# An antibody Fv against a DUF4177 domain-containing protein from Bacteroidota

Target sequence: MKRFEYKTVKVEPKGFWQTKLDPEELDKILNALGQEGWELVGMQDLAVSGTSWTFHYTFKRTLN

Starting Fv, numbered sequentially along each chain: VH: EVQLVESGGGLVQPGGSLRLSCATSGYTFDDSRVHWVRQAPGKGLEWVASIRVEFSVPNYNQRFKGRFTISLDKSKRTAYLQMNSLRAEDTAVYYCASTESRDGAYWGQGTLVTVSS VL: DIQMTQSPSSLSASVGDRVTITCRASQSLYALGINLLHWYQQKPGKAPKVLISYASRLQSGVPSRFSGSGSGTDFTLTISSLQPEDFATYYCQHVLSKPYTFGQGTKVEIK

The two are predicted to dock like this:
């Protein structure tokens, strides 16, 4: 029976001084997690009240 | 209380190097970005670089052509700016600033770098 | 790079005057349903302080005599009744994309 652990990373495309998500920065984040064995499994937009555009990237990896 | 304290400024000759530090406290460091902003005497503000702390991902103003490098020591909650090949026009007060939400920024009081022969 | 042009570069005004500072961006700052522009106040020897975020949102603790307006490329900071403590330099900044450039500043002097 395979077991997994999960990790969710918050990425805010509307930060105070970095509002648009930079694709280069996102790639660096994803690749850093990939080097630690994390596989991206989903993304969710948690835009509550129309002004909070936060993205959550959820990853899994196999438990040893 | 949030604090950002810059240090490491001083007098340096053209072509020299200097490392600035930005020691932080009083907020969640990993959720933040640390920025360096400079201000030449009597001039305006210029954004230099930032680093996304959680992943140590830097962003640079291309104007500095790789002469400046931003980095972290997470165990000390500190960001650094390594400045190489310094020129007279790099003379400025260097501020660090931190952003962790859409609601504003925290600033240090700055450290003066003077590049003069 | 997005250029930010402020006008005027400096001004002198009396206590009680209405002061208007403009900021023009070389391309639209309207994205994600909001204007990606901030206004700062800087007093001599001090770090900048945010006054207005996203063109029109008054920051906490900032007096209501300060207001921001405009959209797209043209933005205005207004001080409705200038006070002695408002002697400072004011900057606009865009936060659309790196580099996050500032206007050249507007120095406000009280007569």
């Amino acid at each position: 029976m395979k077991r997994f652990e999960y990790k969710t990373v918050k990425v805010e495309p509307k930060g105070f001084w970095q509002t648009k998500l930079d694709p280069e920065e996102l790639d660096k984040i994803l690749n850093a997690l990939g080097q630690e064995g994390w596989e991206l499994v989903g993304m969710q937009d948690l835009a509550v009240s129309g002004t909070s555009w936060t993205f959550h990237y959820t990853f899994k990896r196999t438990l040893n | 209380e949030v604090q950002l304290v810059e240090s490491g400024g001083g007098l340096v000759q053209p072509g020299g190097s200097l490392r600035l530090s930005c020691a932080t406290s009083g907020y969640t460091f990993d959720d933040s970005r640390v920025h360096w902003v400079r201000q030449a005497p009597g001039k305006g503000l210029e954004w230099v670089a930032s680093i996304r702390v959680e992943f140590s991902v830097p962003n640079y103003n291309q104007r500095f052509k790789g002469r400046f490098t931003i980095s972290l020591d997470k165990s000390k909650r500190t960001a650094y700016l390594q400045m190489n090949s310094l020129r007279a026009e790099d003379t400025a007060v260097y501020y660090c600033a931190s952003t962790e939400s859409r609601d504003g920024a925290y600033w240090g009081q700055g450290t003066l770098v003077t590049v003069s022969s | 790079d997005i250029q930010m042009t402020q006008s005027p570069s400096s001004l002198s005004a009396s206590v009680g005057d209405r002061v208007t500072i403009t900021c023009r961006a070389s391309q639209s700052l309207y994205a994600l349903g909001i204007n990606l522009l901030h206004w700062y106040q800087q007093k001599p020897g001090k770090a900048p302080k945010v006054l207005i975020s996203y063109a029109s949102r008054l920051q906490s603790g900032v007096p209501s005599r300060f207001s921001g307006s405009g959209s797209g490329t043209d933005f205005t900071l207004t001080i409705s009744s200038l006070q002695p403590e408002d002697f400072a330099t004011y900057y606009c900044q865009h936060v659309l994309s790196k580099p996050y450039t500032f206007g050249q500043g507007t120095k406000v002097e009280i007569k």

All structures and outcomes here are computed predictions, untested by experiment.

## Heavy Arg52 to Gln

Swapping heavy Arg52 to Gln in CDR-H2 leaves in silico performance about level. The arginine only grazes target Lys10, Val11, Glu25 and Ile29, and glutamine grazes just Glu25. Nearby, heavy Asn59 gains a hydrogen bond to Glu25 while heavy Arg33 stops packing on target Gln18. The charge seems to contribute little in this pose, and the starting design remains the incumbent.

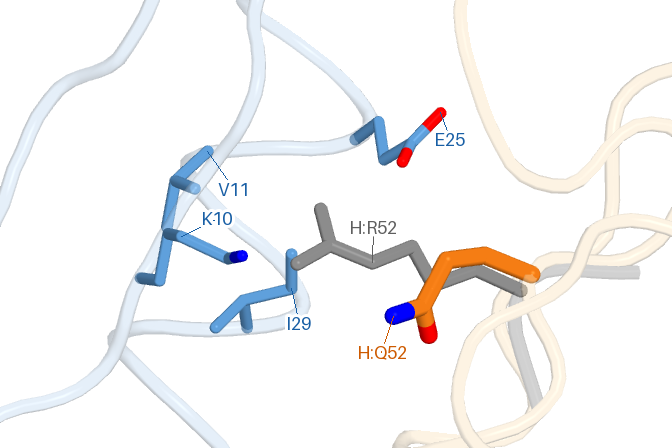
Heavy Arg52 to Gln, with the old side chain gray, the new one orange, and target Lys10, Val11, Glu25 and Ile29 blue. Only one of the repeated predictions is pictured each time, with dashes for its possible hydrogen bonds; the text follows the consensus of the predictions, so the two can differ.

## Heavy Arg102 to Val

Heavy Arg102 to Val, in CDR-H3, ties with the incumbent. Arginine brushes target Gly15, Phe16 and the stretch from Thr51 to Trp53, whereas valine brushes only Phe16. Such faint contacts are apparently cheap to lose.

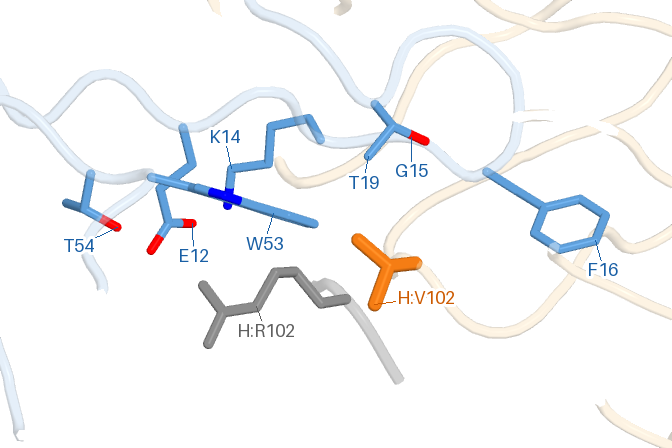
Heavy Arg102 to Val beside target Gly15, Phe16 and Trp53.

## Heavy Phe55 to Val

The CDR-H2 swap of heavy Phe55 to Val makes no appreciable difference. Phenylalanine lies against hydrophobic target Val9, Ile29 and Leu33, while valine settles on the helix at Glu25, Lys28 and Ile29.

Heavy Arg33, heavy Val57 and light Ile34 find new packing on target Lys14, Glu24 and Trp53 respectively, but light Lys98 loses its salt bridges to target Asp22 and Glu24. These gains and losses may cancel.

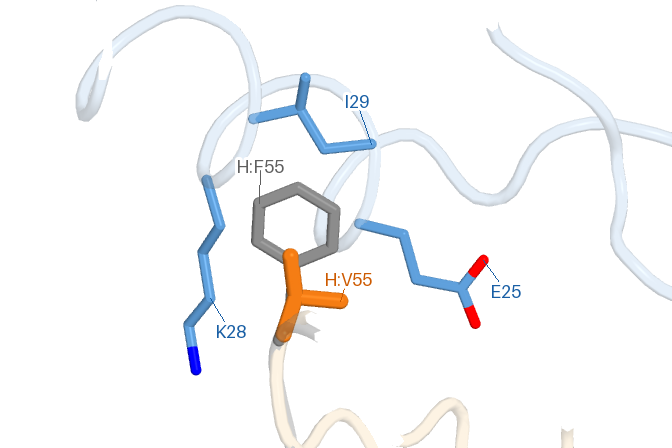
Heavy Phe55 to Val near target Glu25, Lys28 and Ile29, with the old binder superimposed on the new pose.

## Light Tyr54 to Trp

With light Tyr54 to Trp in CDR-L2, the design performs much as before. Both rings rest on target Phe16, and the larger indole also reaches Thr19. The extra surface brings no evident benefit, so tyrosine stays.

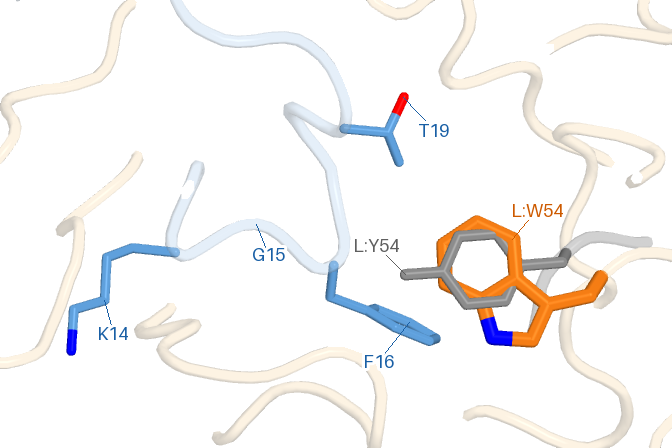
Light Tyr54 to Trp beside target Phe16 and Thr19.

## Heavy Asn59 to Pro

Heavy Asn59 to Pro, in CDR-H2, underperforms the incumbent in silico and is dropped. Asparagine makes only glancing contact with target Gln18, Asp22 and Glu25, and the proline variant cannot be placed reliably on the target. Those weak contacts hardly explain the result. Proline lacks a backbone NH and restricts backbone geometry, so it may distort this part of the binder.

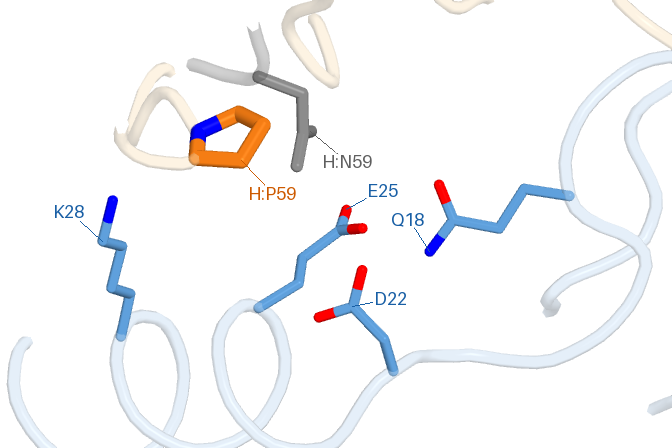
Heavy Asn59 to Pro near target Gln18, Asp22, Glu25 and Lys28.

## Light Leu32 to Arg

Changing light Leu32 to Arg in CDR-L1 neither helps nor hurts noticeably. Leucine packs against target Thr19, Lys20 and Trp53, and arginine retains only Trp53. Heavy Asn59 again picks up a hydrogen bond to target Glu25. Leucine's packing looks dispensable, and a positive charge is tolerated despite the nearby target lysines.

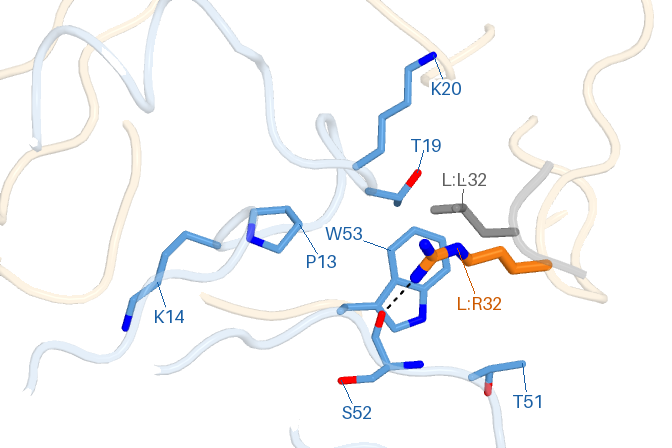
Light Leu32 to Arg among target Lys14, Thr19, Lys20 and Trp53.

## Heavy Arg102 to Phe

Heavy Arg102 to Phe comes out even with the incumbent. The ring turns arginine's faint contacts into proper packing on target Gly15, Thr19 and Trp53. Since charged, small and aromatic side chains all fare alike, this CDR-H3 position seems to have little influence.

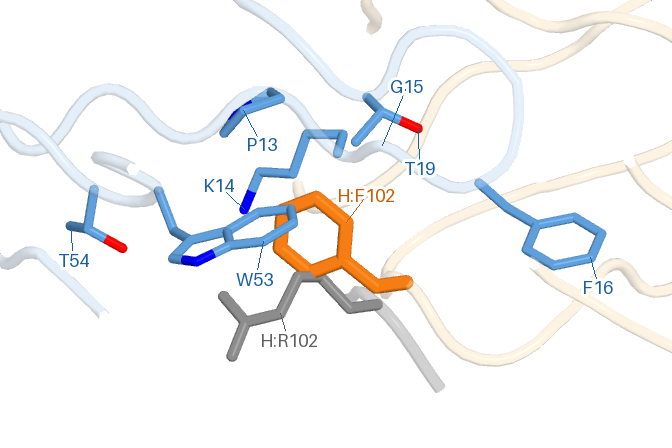
Heavy Arg102 to Phe beside target Gly15, Thr19 and Trp53.

## Heavy Thr99 to Ser

Performance holds steady when heavy Thr99 to Ser removes a methyl group from CDR-H3. Threonine's packing on target Phe16 and Trp17 gives way to a hydrogen bond with the Phe16 backbone. Target Gln18 changes partners, losing its hydrogen bond to light Tyr100 while gaining one to heavy Ser50 and packing with heavy His35. The exchange appears roughly equal.

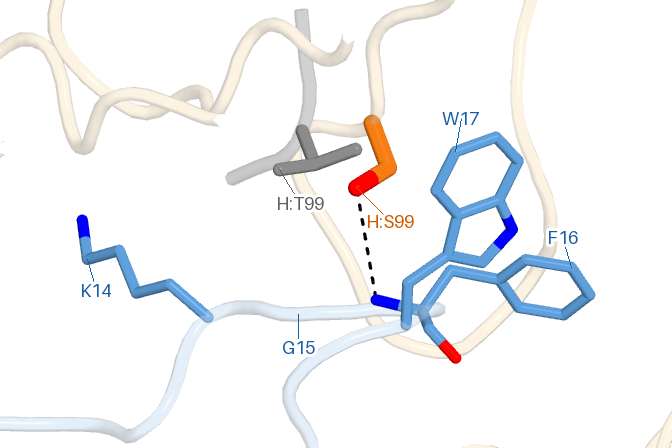
Heavy Thr99 to Ser beside target Phe16 and Trp17.

## Light Leu32 to Ile

Light Leu32 to Ile matches the incumbent. The isomer keeps the packing on target Thr19 and Lys20 but loses Trp53, and the bond from heavy Asn59 to target Glu25 reappears. The exact hydrophobic shape seems unimportant here.

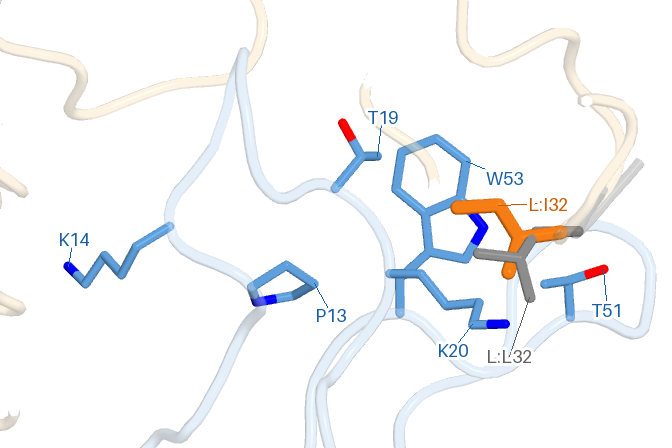
Light Leu32 to Ile beside target Thr19, Lys20 and Trp53.

## Heavy Gly104 to Ala

No real change follows from heavy Gly104 to Ala in CDR-H3. Both residues just skim target Phe16, so the added methyl appears to fit without filling anything useful. The starting design is still the incumbent.

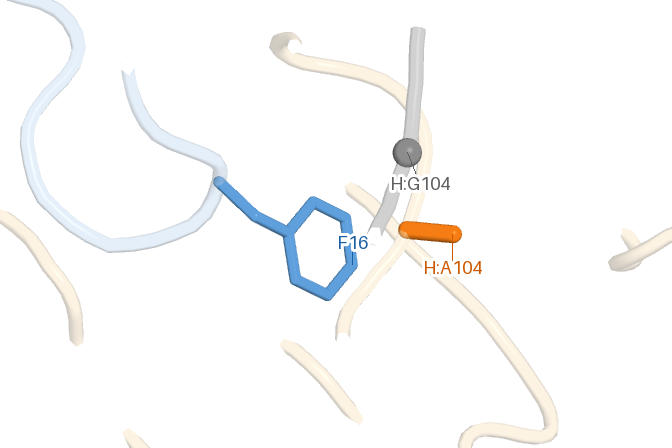
Heavy Gly104 to Ala near target Phe16.

## Light Leu32 to Asp

Light Leu32 to Asp outperforms the incumbent in silico and is carried forward. Leucine's packing on target Thr19, Lys20 and Trp53 is replaced by a salt bridge to Lys20, and neighboring light Ile34 gains packing on target Thr51.

Leucine, isoleucine and arginine are interchangeable at this site, and none can pair with a lysine's charge. The advantage therefore probably comes from offering a carboxylate to the target's basic loop.

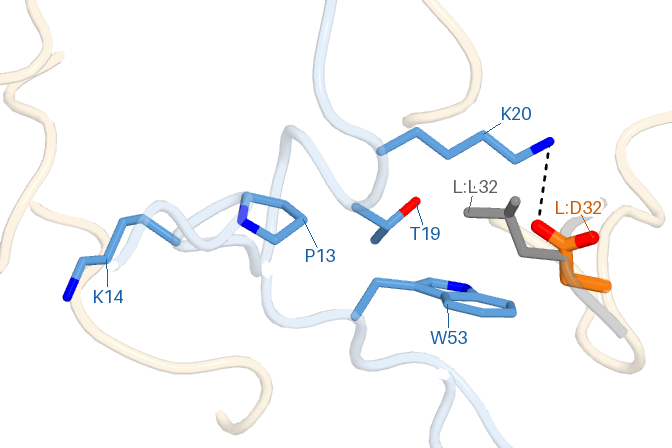
Light Leu32 to Asp among target Lys14, Thr19, Lys20 and Trp53.

## Light Leu36 to Ala

Built on the Asp32 design, light Leu36 to Ala in CDR-L1 outperforms it in silico and becomes the incumbent. Alanine packs on target Thr19 just as leucine does, so the telling changes lie elsewhere. Light Asp32 gains a salt bridge to target Lys14 and a backbone hydrogen bond with Thr51, and heavy Arg102 now packs on target Trp53.

Lys14 gives up its salt bridge with heavy Asp31 but also escapes the like charge of heavy Arg52. Heavy Arg33 loses its hydrogen bond to target Gln18. The smaller side chain plausibly gives the target loop room to settle into a more favorable arrangement.

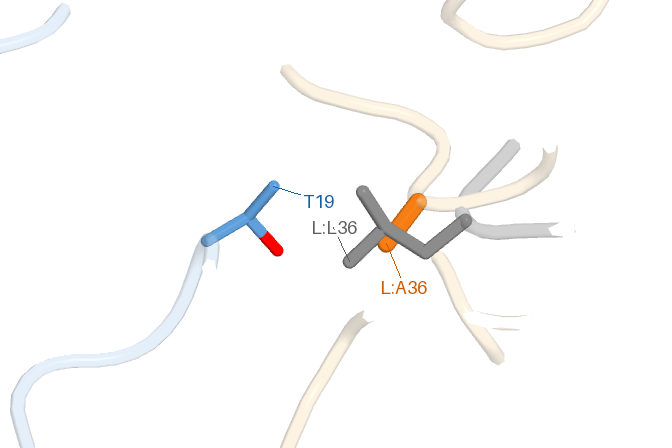
Light Leu36 to Ala beside target Thr19.

## Light Ile34 to Leu

In this step, light Ile34 to Leu in CDR-L1 runs level with the incumbent. Leucine keeps the packing on target Thr51 and Trp53 but lets go of Thr19, and light Val95 loses its packing on target Phe16. Either aliphatic shape seems adequate, and isoleucine stays.

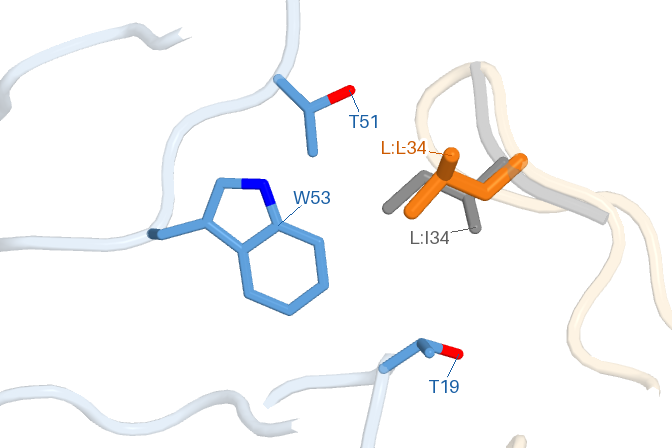
Light Ile34 to Leu beside target Thr19, Thr51 and Trp53.

## Light Ser53 to Asp

The framework swap of light Ser53 to Asp has little effect. Both side chains lie against target Phe16. Unlike the carboxylate at light position 32, this one forms no salt bridge with the target, and it is not kept.

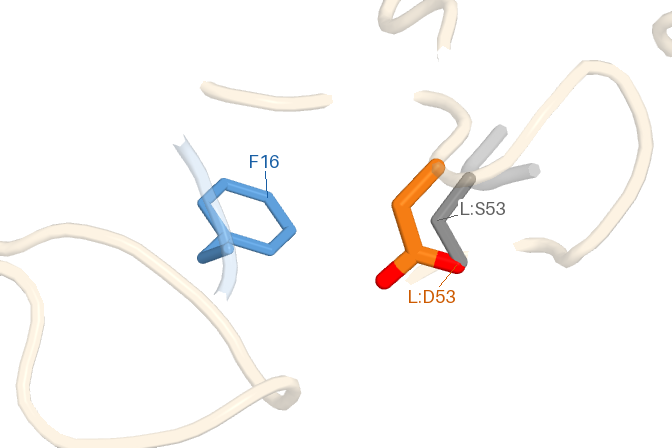
Light Ser53 to Asp beside target Phe16.

## Heavy Arg33 to Gly

The design with heavy Arg33 to Gly in CDR-H1 underperforms in silico and is set aside. In the incumbent, arginine forms a salt bridge with target Glu25 and a hydrogen bond to the Pro13 backbone. Glycine can offer neither and merely grazes target Lys14.

Lys14 gains a backbone hydrogen bond with heavy Asp31, but loses its salt bridge to light Asp32 and packs against the like-charged heavy Arg52. Heavy Ala105 and light Val95 also lose their packing on target Phe16. Arg33 thus seems both to engage the helix and to hold the loop in position.

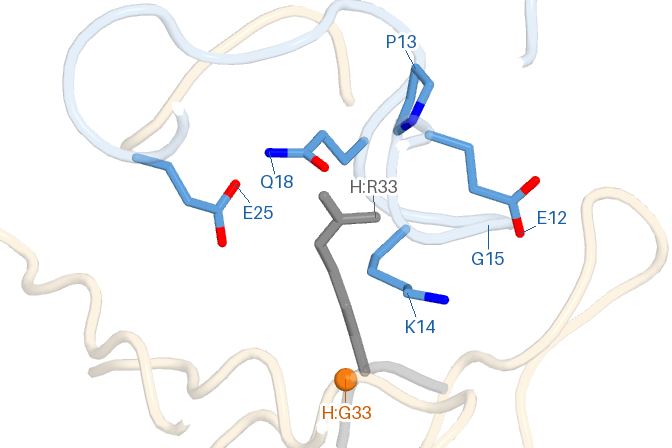
Heavy Arg33 to Gly near target Pro13, Lys14 and Glu25.

## Heavy Arg52 to Tyr

Heavy Arg52 to Tyr outperforms the incumbent in silico and takes its place. In the incumbent's pose, arginine hydrogen-bonds to the backbone of target Glu12 and forms a salt bridge with Glu25. Tyrosine preserves the Glu12 bond and trades the salt bridge for packing on Glu25 and Ile29.

Heavy Arg33 already pairs with Glu25, so another cation may be redundant. Glutamine removed the charge without benefit, albeit in the starting design, which suggests that the gain comes from a ring that can cover the helix while still reaching the loop backbone.

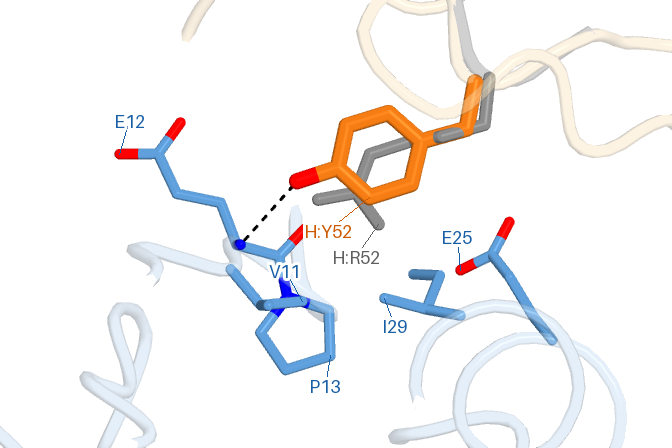
Heavy Arg52 to Tyr beside target Glu12, Glu25 and Ile29.

## Light Ser53 to Gly

Light Ser53 to Gly performs on a par with the new incumbent and is not adopted. Serine's packing on target Phe16 disappears, with glycine making no lasting contact, while heavy Ala105 gains packing on target Trp17. Together with the aspartate result, this suggests that the side chain here matters little.

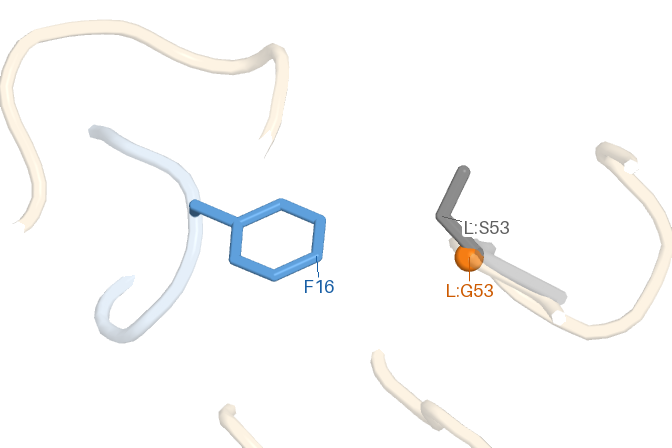
Light Ser53 to Gly near target Phe16.

## The resulting design

The best design combines light Leu32 to Asp, light Leu36 to Ala and heavy Arg52 to Tyr. It outperforms the starting Fv in silico by a wide margin, and its interface is predicted with confidence.

Final sequence: VH: EVQLVESGGGLVQPGGSLRLSCATSGYTFDDSRVHWVRQAPGKGLEWVASIYVEFSVPNYNQRFKGRFTISLDKSKRTAYLQMNSLRAEDTAVYYCASTESRDGAYWGQGTLVTVSS VL: DIQMTQSPSSLSASVGDRVTITCRASQSLYADGINALHWYQQKPGKAPKVLISYASRLQSGVPSRFSGSGSGTDFTLTISSLQPEDFATYYCQHVLSKPYTFGQGTKVEIK

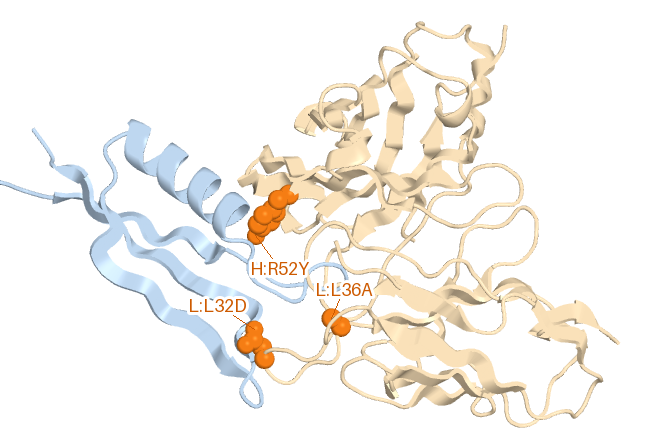
The final complex, with the target pale blue, the binder pale orange, and side chains that differ from the start as orange spheres.

## What this target wants from a binder

The predictions favor a largely hydrophobic pocket between the chains for target Phe16 and Trp17. Heavy His35, Val37, Trp47 and Trp107 and light Gln93, Val95 and Tyr100 surround Trp17, and light Tyr40 hydrogen-bonds to it. Phe16 rests against light His38, Val50 and Tyr54 and heavy Thr99 and Ala105. Most of these positions were never varied, so their importance is inferred from the model.

Around that pocket, the favored choices are aspartate at light 32 for the loop lysines (Lys14 in the final model), small alanine at light 36, arginine at heavy 33 for target Glu25, and tyrosine at heavy 52 to span the target's Glu12 backbone and Ile29. Light Lys98 also pairs with target Asp22 and Glu24, though a variant lacking those bridges holds level.

The predictions argue against stripping the side chain from heavy 33 or placing proline at heavy 59. Added bulk at heavy 104 or light 54, a ring at heavy 102 and an unpaired charge at light 53 bring no computed gain.